Nanobody substitutions against holo-[acyl-carrier-protein] synthase

The target is holo-[acyl-carrier-protein] synthase from Nitrosomonas europaea.

Target sequence: MIYGIGTDLVDPARIASSLERYGEQFARRVLADSEWPDYLEHIKPALFLAKRFAAKEAFSKATGTGLRAPVMFGNMAVQHDSQGKPYFEFQQELAEWIGQRGITRHHLSISDELTMVSAFVVLEK

Starting nanobody, numbered sequentially along the chain: EVQLVESGGGLVKPGGSLRLSCAASGFTISDNSMFWFRQAPGKEREFVSAIFFDGSIHYADSVKGRFTISRDNAKNSLYLQMNSLRAEDTAVYYCVTRIFRGSKQTAYWGQGTLVTVSS

In silico complex, binder last:
Amino acid sequence: MIYGIGTDLVDPARIASSLERYGEQFARRVLADSEWPDYLEHIKPALFLAKRFAAKEAFSKATGTGLRAPVMFGNMAVQHDSQGKPYFEFQQELAEWIGQRGITRHHLSISDELTMVSAFVVLEK
Amino acid sequence: EVQLVESGGGLVKPGGSLRLSCAASGFTISDNSMFWFRQAPGKEREFVSAIFFDGSIHYADSVKGRFTISRDNAKNSLYLQMNSLRAEDTAVYYCVTRIFRGSKQTAYWGQGTLVTVSS
């Protein structure tokens, strides 16, 4: 049964502008600690951040709460399985909050095209 | 040319302390965000701490309260004071920065310094 769905669209150029203006302080607001090694080595840092931003925003919409503690960017990391499929890893506080709301599974899809990144999240109960 | 050279690693008993140093050249440390990462044998690289160019500081939960990041702008050097060391802190520690030159962004990693925490 579906608990909620969320989607978000991000223009990487807006992320690039934020990086130019605020530097790595902007990345700090988007990334969980475990995401920093890959981010620092990524050849397109604005695209990397745009994908994380879109995925995490889509998650916050799927919960129905938006970005409110413990649903915060730093409490979730986007990881990829051996086939390259994206998924979330959650910090303990957020994982517990998810369980308390009866959410049993999540699905994450990320697509990008030239000037847009889209993310889609489905939460199951 | 951008260079980062770590030093200060070694063998220490649990509960001990070490101070790591990173001498930077080819750029001004105060104009850039600086990072410490570590990699234990057979594991992926792990974030340890950062000092951002505005002076704000962040620590991984696993080291918070035990490690202190700092910089000395006059010496163009980054430091990591490590106290209350544990066996799980055993790793190669890396000094890292990202440098922006025009539109190009490049990450630079030092060679690493080995910290071994063993009884």

Every structure and every effect on binding described here comes from computation, and none has been measured.

1. The first design makes Q105Y in the binder's CDR3, where Gln105 rests against the target's Pro45. It scores far above the starting nanobody and becomes the baseline. Tyr105 keeps Pro45 and also reaches the target's Leu19. Elsewhere, binder Arg98 settles against Pro45, while binder Arg45 loses its salt bridge to target Glu41. The aromatic ring probably covers this nonpolar patch better than a polar amide can.

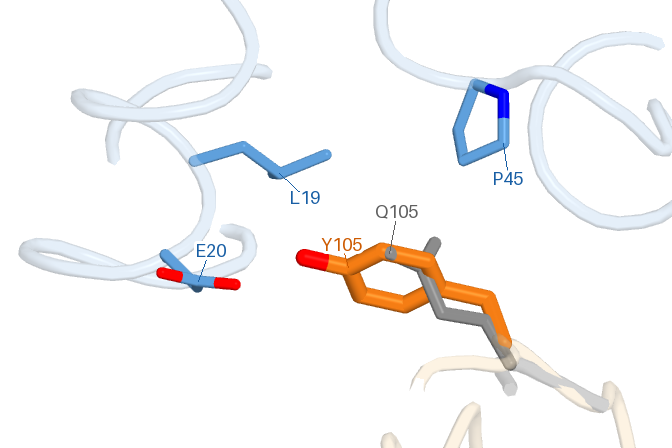
Q105Y beside Leu19, Glu20 and Pro45, with the old side chain in gray, the new one in orange and the target's residues in blue. Throughout, dashed lines are the polar contacts of just the one model drawn; some don't hold up in repeat predictions, and the text doesn't count them.

2. F35Y+F100N alters two binder phenylalanines. Phe35 in CDR1 lies against target Glu24, Trp36 and Leu40, while Phe100 in CDR3 has no lasting contact. The pair scores far below the baseline and is dropped. Asn100 finds no partner, and Glu24 loses contact with binder positions 33 and 35 as well as its salt bridge to Arg98. The added hydroxyl may disturb that cluster, but this design cannot separate the two substitutions.

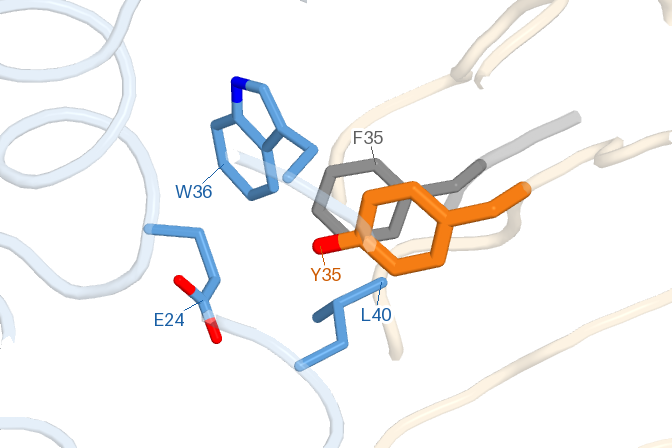
F35Y with the target's Glu24, Trp36 and Leu40.

3. D54S shortens Asp54 in the binder's CDR2, which both hydrogen bonds to target Gln25 and leans on it. The design scores far below the baseline, so aspartate stays. Ser54 retains only the hydrogen bond. Binder Phe35 also loses target Leu40, Phe52 loses Trp36, and Arg98 loses a hydrogen bond to Tyr39, suggesting that a small local change loosens the wider fit.

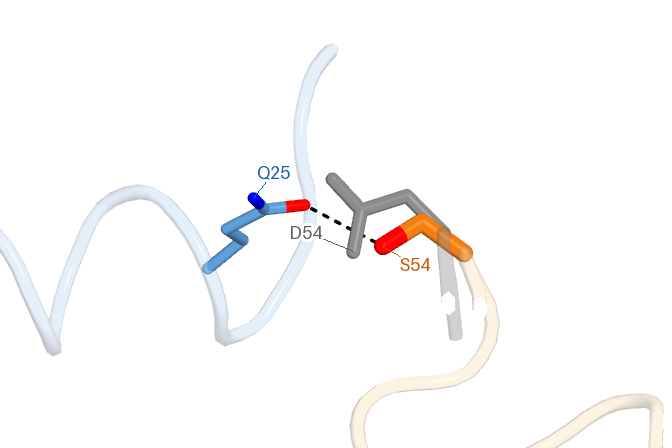
D54S next to the target's Gln25.

4. R98L replaces the binder's Arg98 in CDR3. This arginine forms a salt bridge with target Glu24, hydrogen bonds to Tyr39 and to the backbone of Tyr39 and Leu40, and lies against both residues and Pro45. With leucine, the design scores far below the baseline and is discarded. No reliable binding arrangement is predicted, plausibly because leucine supplies neither the charge nor the side-chain hydrogen bonds.

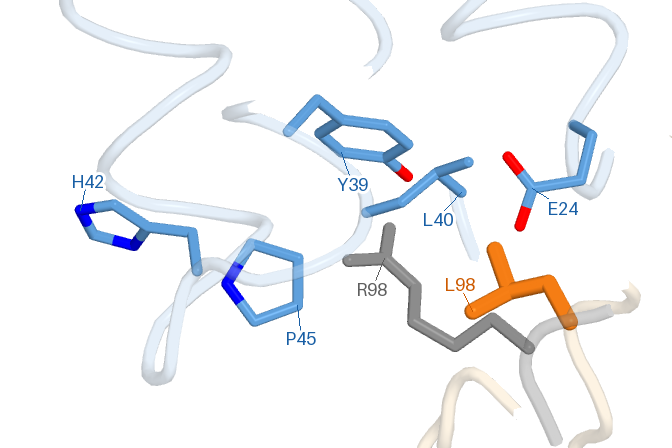
R98L among the target's Glu24, Tyr39, Leu40, His42 and Pro45.

5. F100K puts lysine in place of the binder's Phe100, the CDR3 residue with no stable hold on the target. This scores above the baseline and is carried forward with Q105Y. Lys100 forms a salt bridge with target Glu20. The likely benefit is that a long, positive side chain engages an acidic group that the phenyl ring leaves unused.

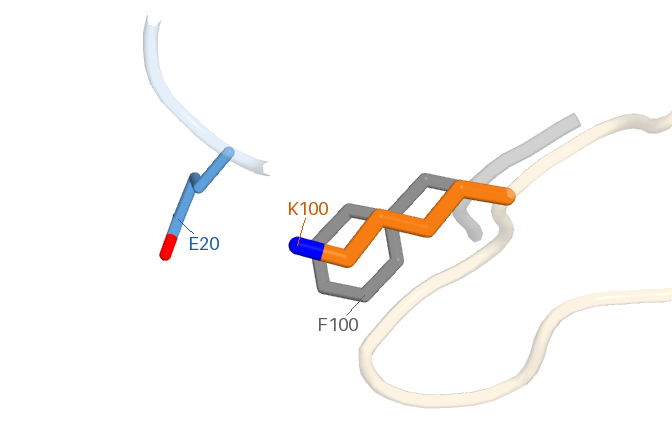
F100K with the target's Glu20.

6. S56L+V96Y enlarges two binder residues: Ser56 in CDR2, which grazes target Gln25, and Val96 in CDR3, which grazes target Leu40. Together they score far below the baseline, and neither is kept. Leu56 sits against Gln25, and Tyr96 contacts Leu40 and hydrogen bonds to its backbone. However, binder Phe35 loses Leu40, Phe52 loses Trp36, and Asp54 loses its hydrogen bond to Gln25. Bulk at either position may displace contacts worth more than those it adds.

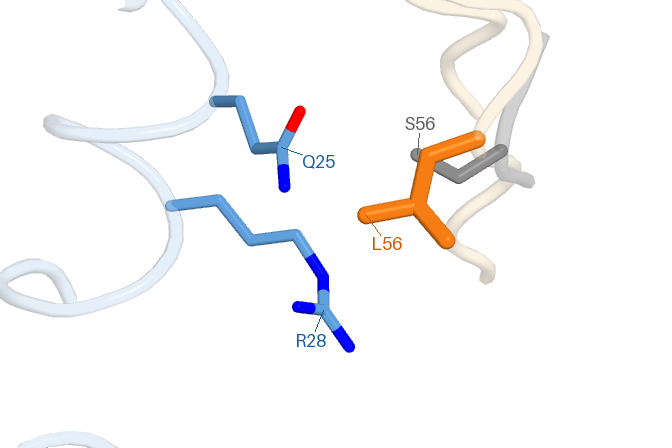
S56L near the target's Gln25 and Arg28.

7. I29F changes Ile29 in the binder's CDR1, which makes no persistent contact with the target. The design scores about level with the baseline and is not adopted. Phe29 is equally unengaged, although binder Trp109 gains packing against target Glu41. The position probably lies outside the binding surface.

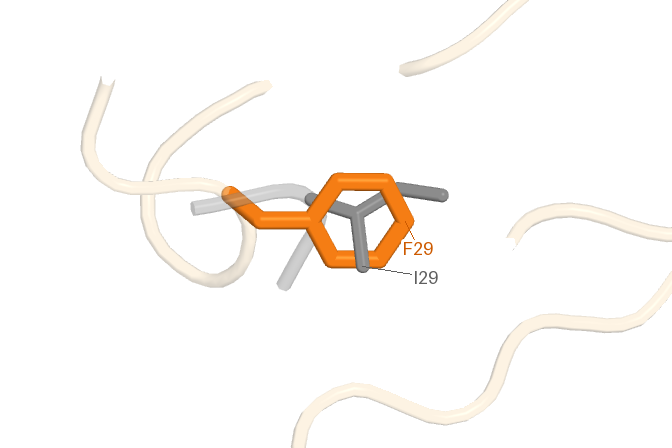
I29F, with no target residue near enough to be drawn.

8. A107K lengthens Ala107 in the binder's CDR3, which only brushes target Leu40 and Glu41. The result scores below the baseline, and alanine remains. Lys107 lies along Glu41 and forms a salt bridge with it, so the contacts do not explain the decline. One possibility is that confining the lysine and stripping away its water cost more than the ion pair returns.

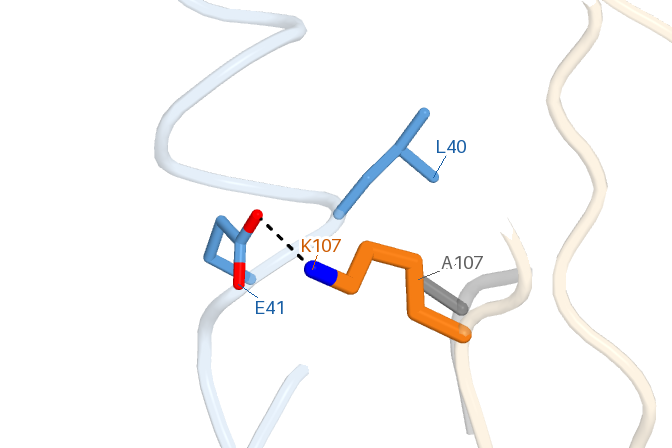
A107K beside the target's Leu40 and Glu41.

9. F52D puts an acid in the binder's CDR2, where the ring of Phe52 touches target Glu24, Gln25, Arg28 and Trp36. It scores far below the baseline and is set aside. Asp52 trades all that packing for a salt bridge to Arg28. Binder Ser56 and Ala107 gain contacts, but Phe47 loses target Trp36 and His58 loses its hydrogen bond to target Asp33. An ion pair apparently cannot replace the broad ring, and nearby Glu24 may repel the new charge.

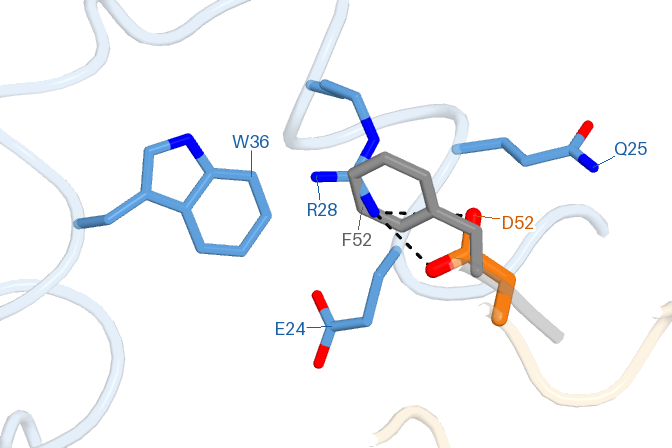
F52D with the target's Glu24, Gln25, Arg28 and Trp36.

10. F52Y adds a hydroxyl to the same binder ring, amid target Glu24, Gln25, Arg28 and Trp36. This design scores about the same as the baseline, which keeps Phe52. Tyr52 preserves the packing except on Trp36 and hydrogen bonds to Arg28, while binder Phe47 shifts from Trp36 to Arg28. Gains and losses seem to cancel. Taken with the aspartate result, this suggests that the aromatic ring is what matters here.

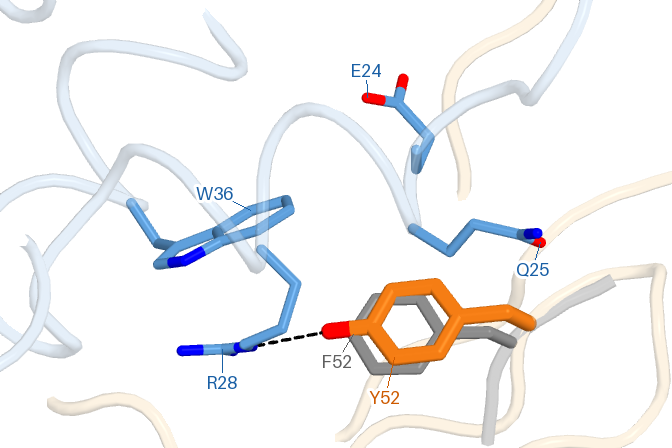
F52Y with the target's Glu24, Gln25, Arg28 and Trp36.

11. F53R+I57T changes the binder's Phe53 and Ile57, two CDR2 residues without a regular partner on the target. The combination scores slightly above the baseline, and both substitutions are carried forward. Arg53 hydrogen bonds to the backbone of target Arg21, and Thr57 lightly touches target Arg28. The new hydrogen bond could account for the small gain, but neither substitution is tested alone.

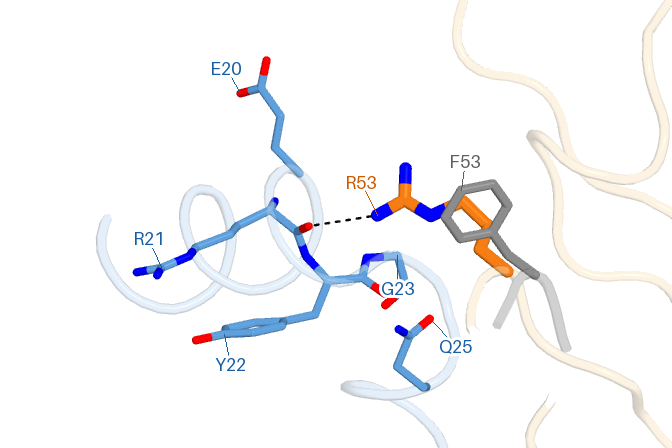
F53R near the target's Glu20, Arg21, Tyr22, Gly23 and Gln25.

12. I29F+A107T revisits the binder's Ile29, which has no steady contact, and Ala107, which skims target Leu40 and Glu41. The design scores on a par with the baseline and is not retained. Phe29 stays free, while Thr107 rests on Leu40 and hydrogen bonds to its backbone. Binder Arg98 also bonds to the backbone of target His42. Other changes may offset these gains: binder His58 loses its hydrogen bond to target Arg28, Tyr105 loses Leu19, and Asp61 approaches the target's similarly charged Asp33.

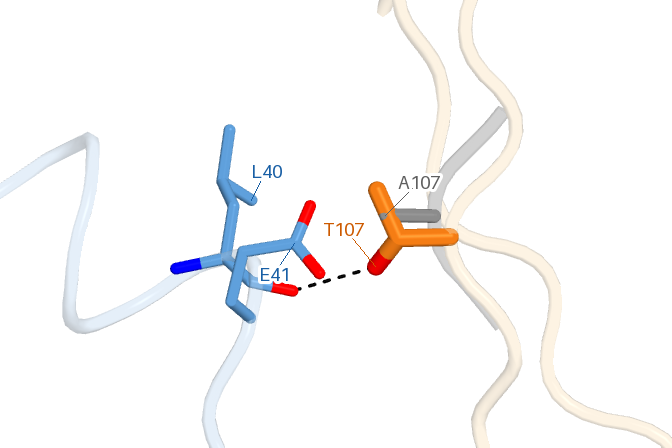
A107T beside the target's Leu40 and Glu41.

13. F35Y now appears alone, at the binder's CDR1 position that contacts target Glu24, Trp36 and Leu40. It scores below the baseline, so Phe35 stays. Tyr35 again loses Glu24. Despite new contacts from binder Ser56, Arg98 and Ala107, the salt bridge from Lys100 to target Glu20 disappears, and Tyr105 leaves target Leu19. The hydroxyl is thus unfavorable by itself, perhaps because this snug site has no room for an extra polar group.

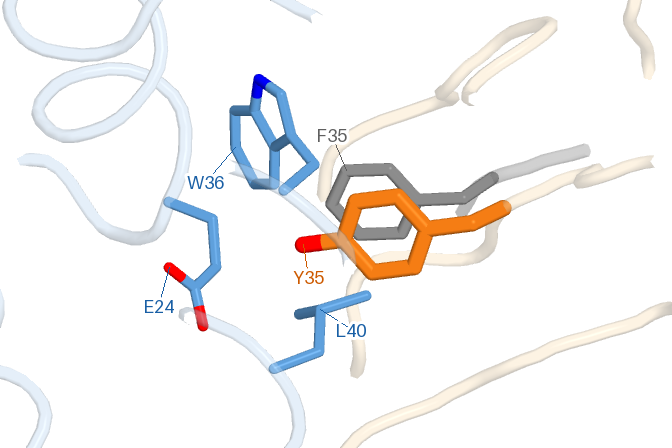
F35Y among the target's Glu24, Trp36 and Leu40.

14. R98L is applied to the current baseline, in which binder Arg98 still links target Glu24 with Tyr39, Leu40 and Pro45. Once more the design scores far below the baseline and is rejected, and again it cannot be placed on the target with confidence. The same result in two backgrounds supports the inference that this arginine anchors the interface.

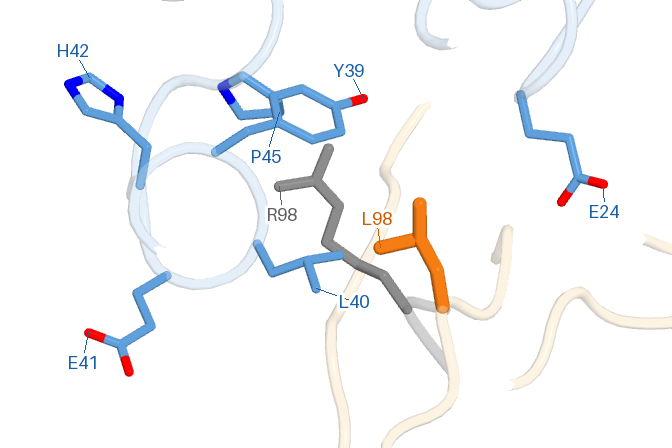
R98L with the target's Glu24, Tyr39, Leu40, Glu41, His42 and Pro45.

15. R53Q+H58Q places two glutamines in the binder's CDR2. Arg53 bonds to the backbone of target Arg21, while His58 hydrogen bonds to target Arg28 and Asp33 and leans on Arg28. The design scores roughly even with the baseline, which stands. Gln53 only brushes target Tyr22, Gly23 and Gln25, while Gln58 keeps the Arg28 packing and the Asp33 bond. New hydrogen bonds from binder Asp54 to Gln25, and from Ser56 and Thr57 to Arg28, may compensate for the lost bonds and for Tyr105 slipping off target Leu19.

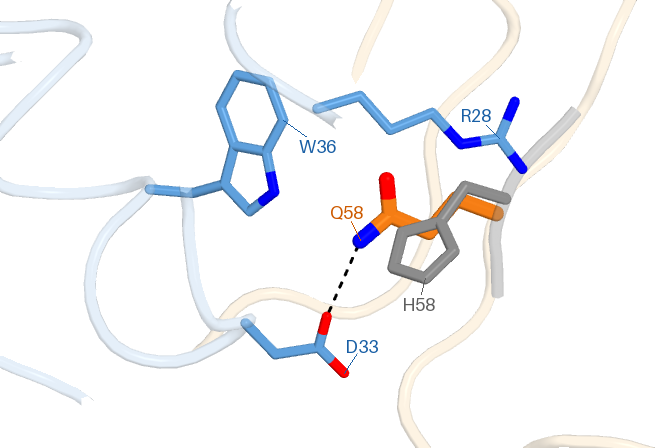
H58Q with the target's Arg28, Asp33 and Trp36.

The best design overall is design 11, which carries F53R+I57T+F100K+Q105Y. It scores far above the starting nanobody, and its interface is predicted with confidence.

Final sequence: EVQLVESGGGLVKPGGSLRLSCAASGFTISDNSMFWFRQAPGKEREFVSAIFRDGSTHYADSVKGRFTISRDNAKNSLYLQMNSLRAEDTAVYYCVTRIKRGSKYTAYWGQGTLVTVSS

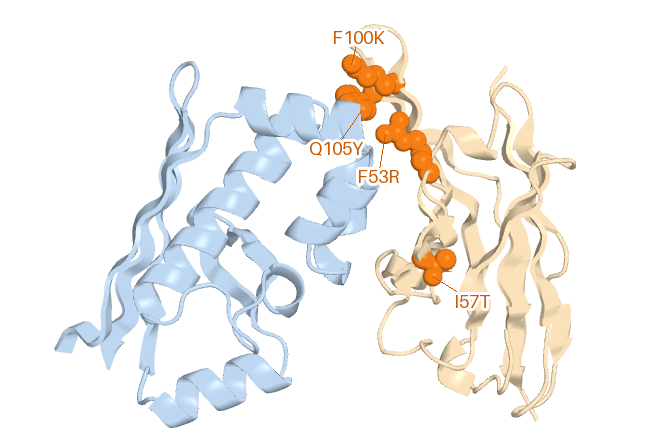
The whole final complex, with the target in pale blue, the binder in pale orange and the side chains that differ from the start as orange spheres.

Against this largely helical site, the predictions favor an aromatic surface supported by well-placed positive charges. Binder position 98 calls for arginine, which joins target Glu24 to the backbone of Tyr39 and Leu40. Binder Phe35 and Phe52 gather around target Trp36, together with framework Phe37 and Phe47, which are never varied. Position 35 prefers phenylalanine to tyrosine, whereas position 52 accepts either.

The clearest gains in predicted binding come from binder Tyr105 over target Leu19 and Pro45, and from binder Lys100 beside target Glu20. In CDR2, Arg53 with Thr57 adds a little, and position 58 appears to suit a polar side chain that reaches target Asp33. Aspartate is favored over serine at 54, although it is not among the final design's steady contacts.

The predictions argue against leucine at binder position 98, aspartate at 52, lysine at 107, and enlarging 56 and 96 together. Several of these changes create a new contact and still lower the score, so each added salt bridge or hydrogen bond is best judged by what happens to the whole interface.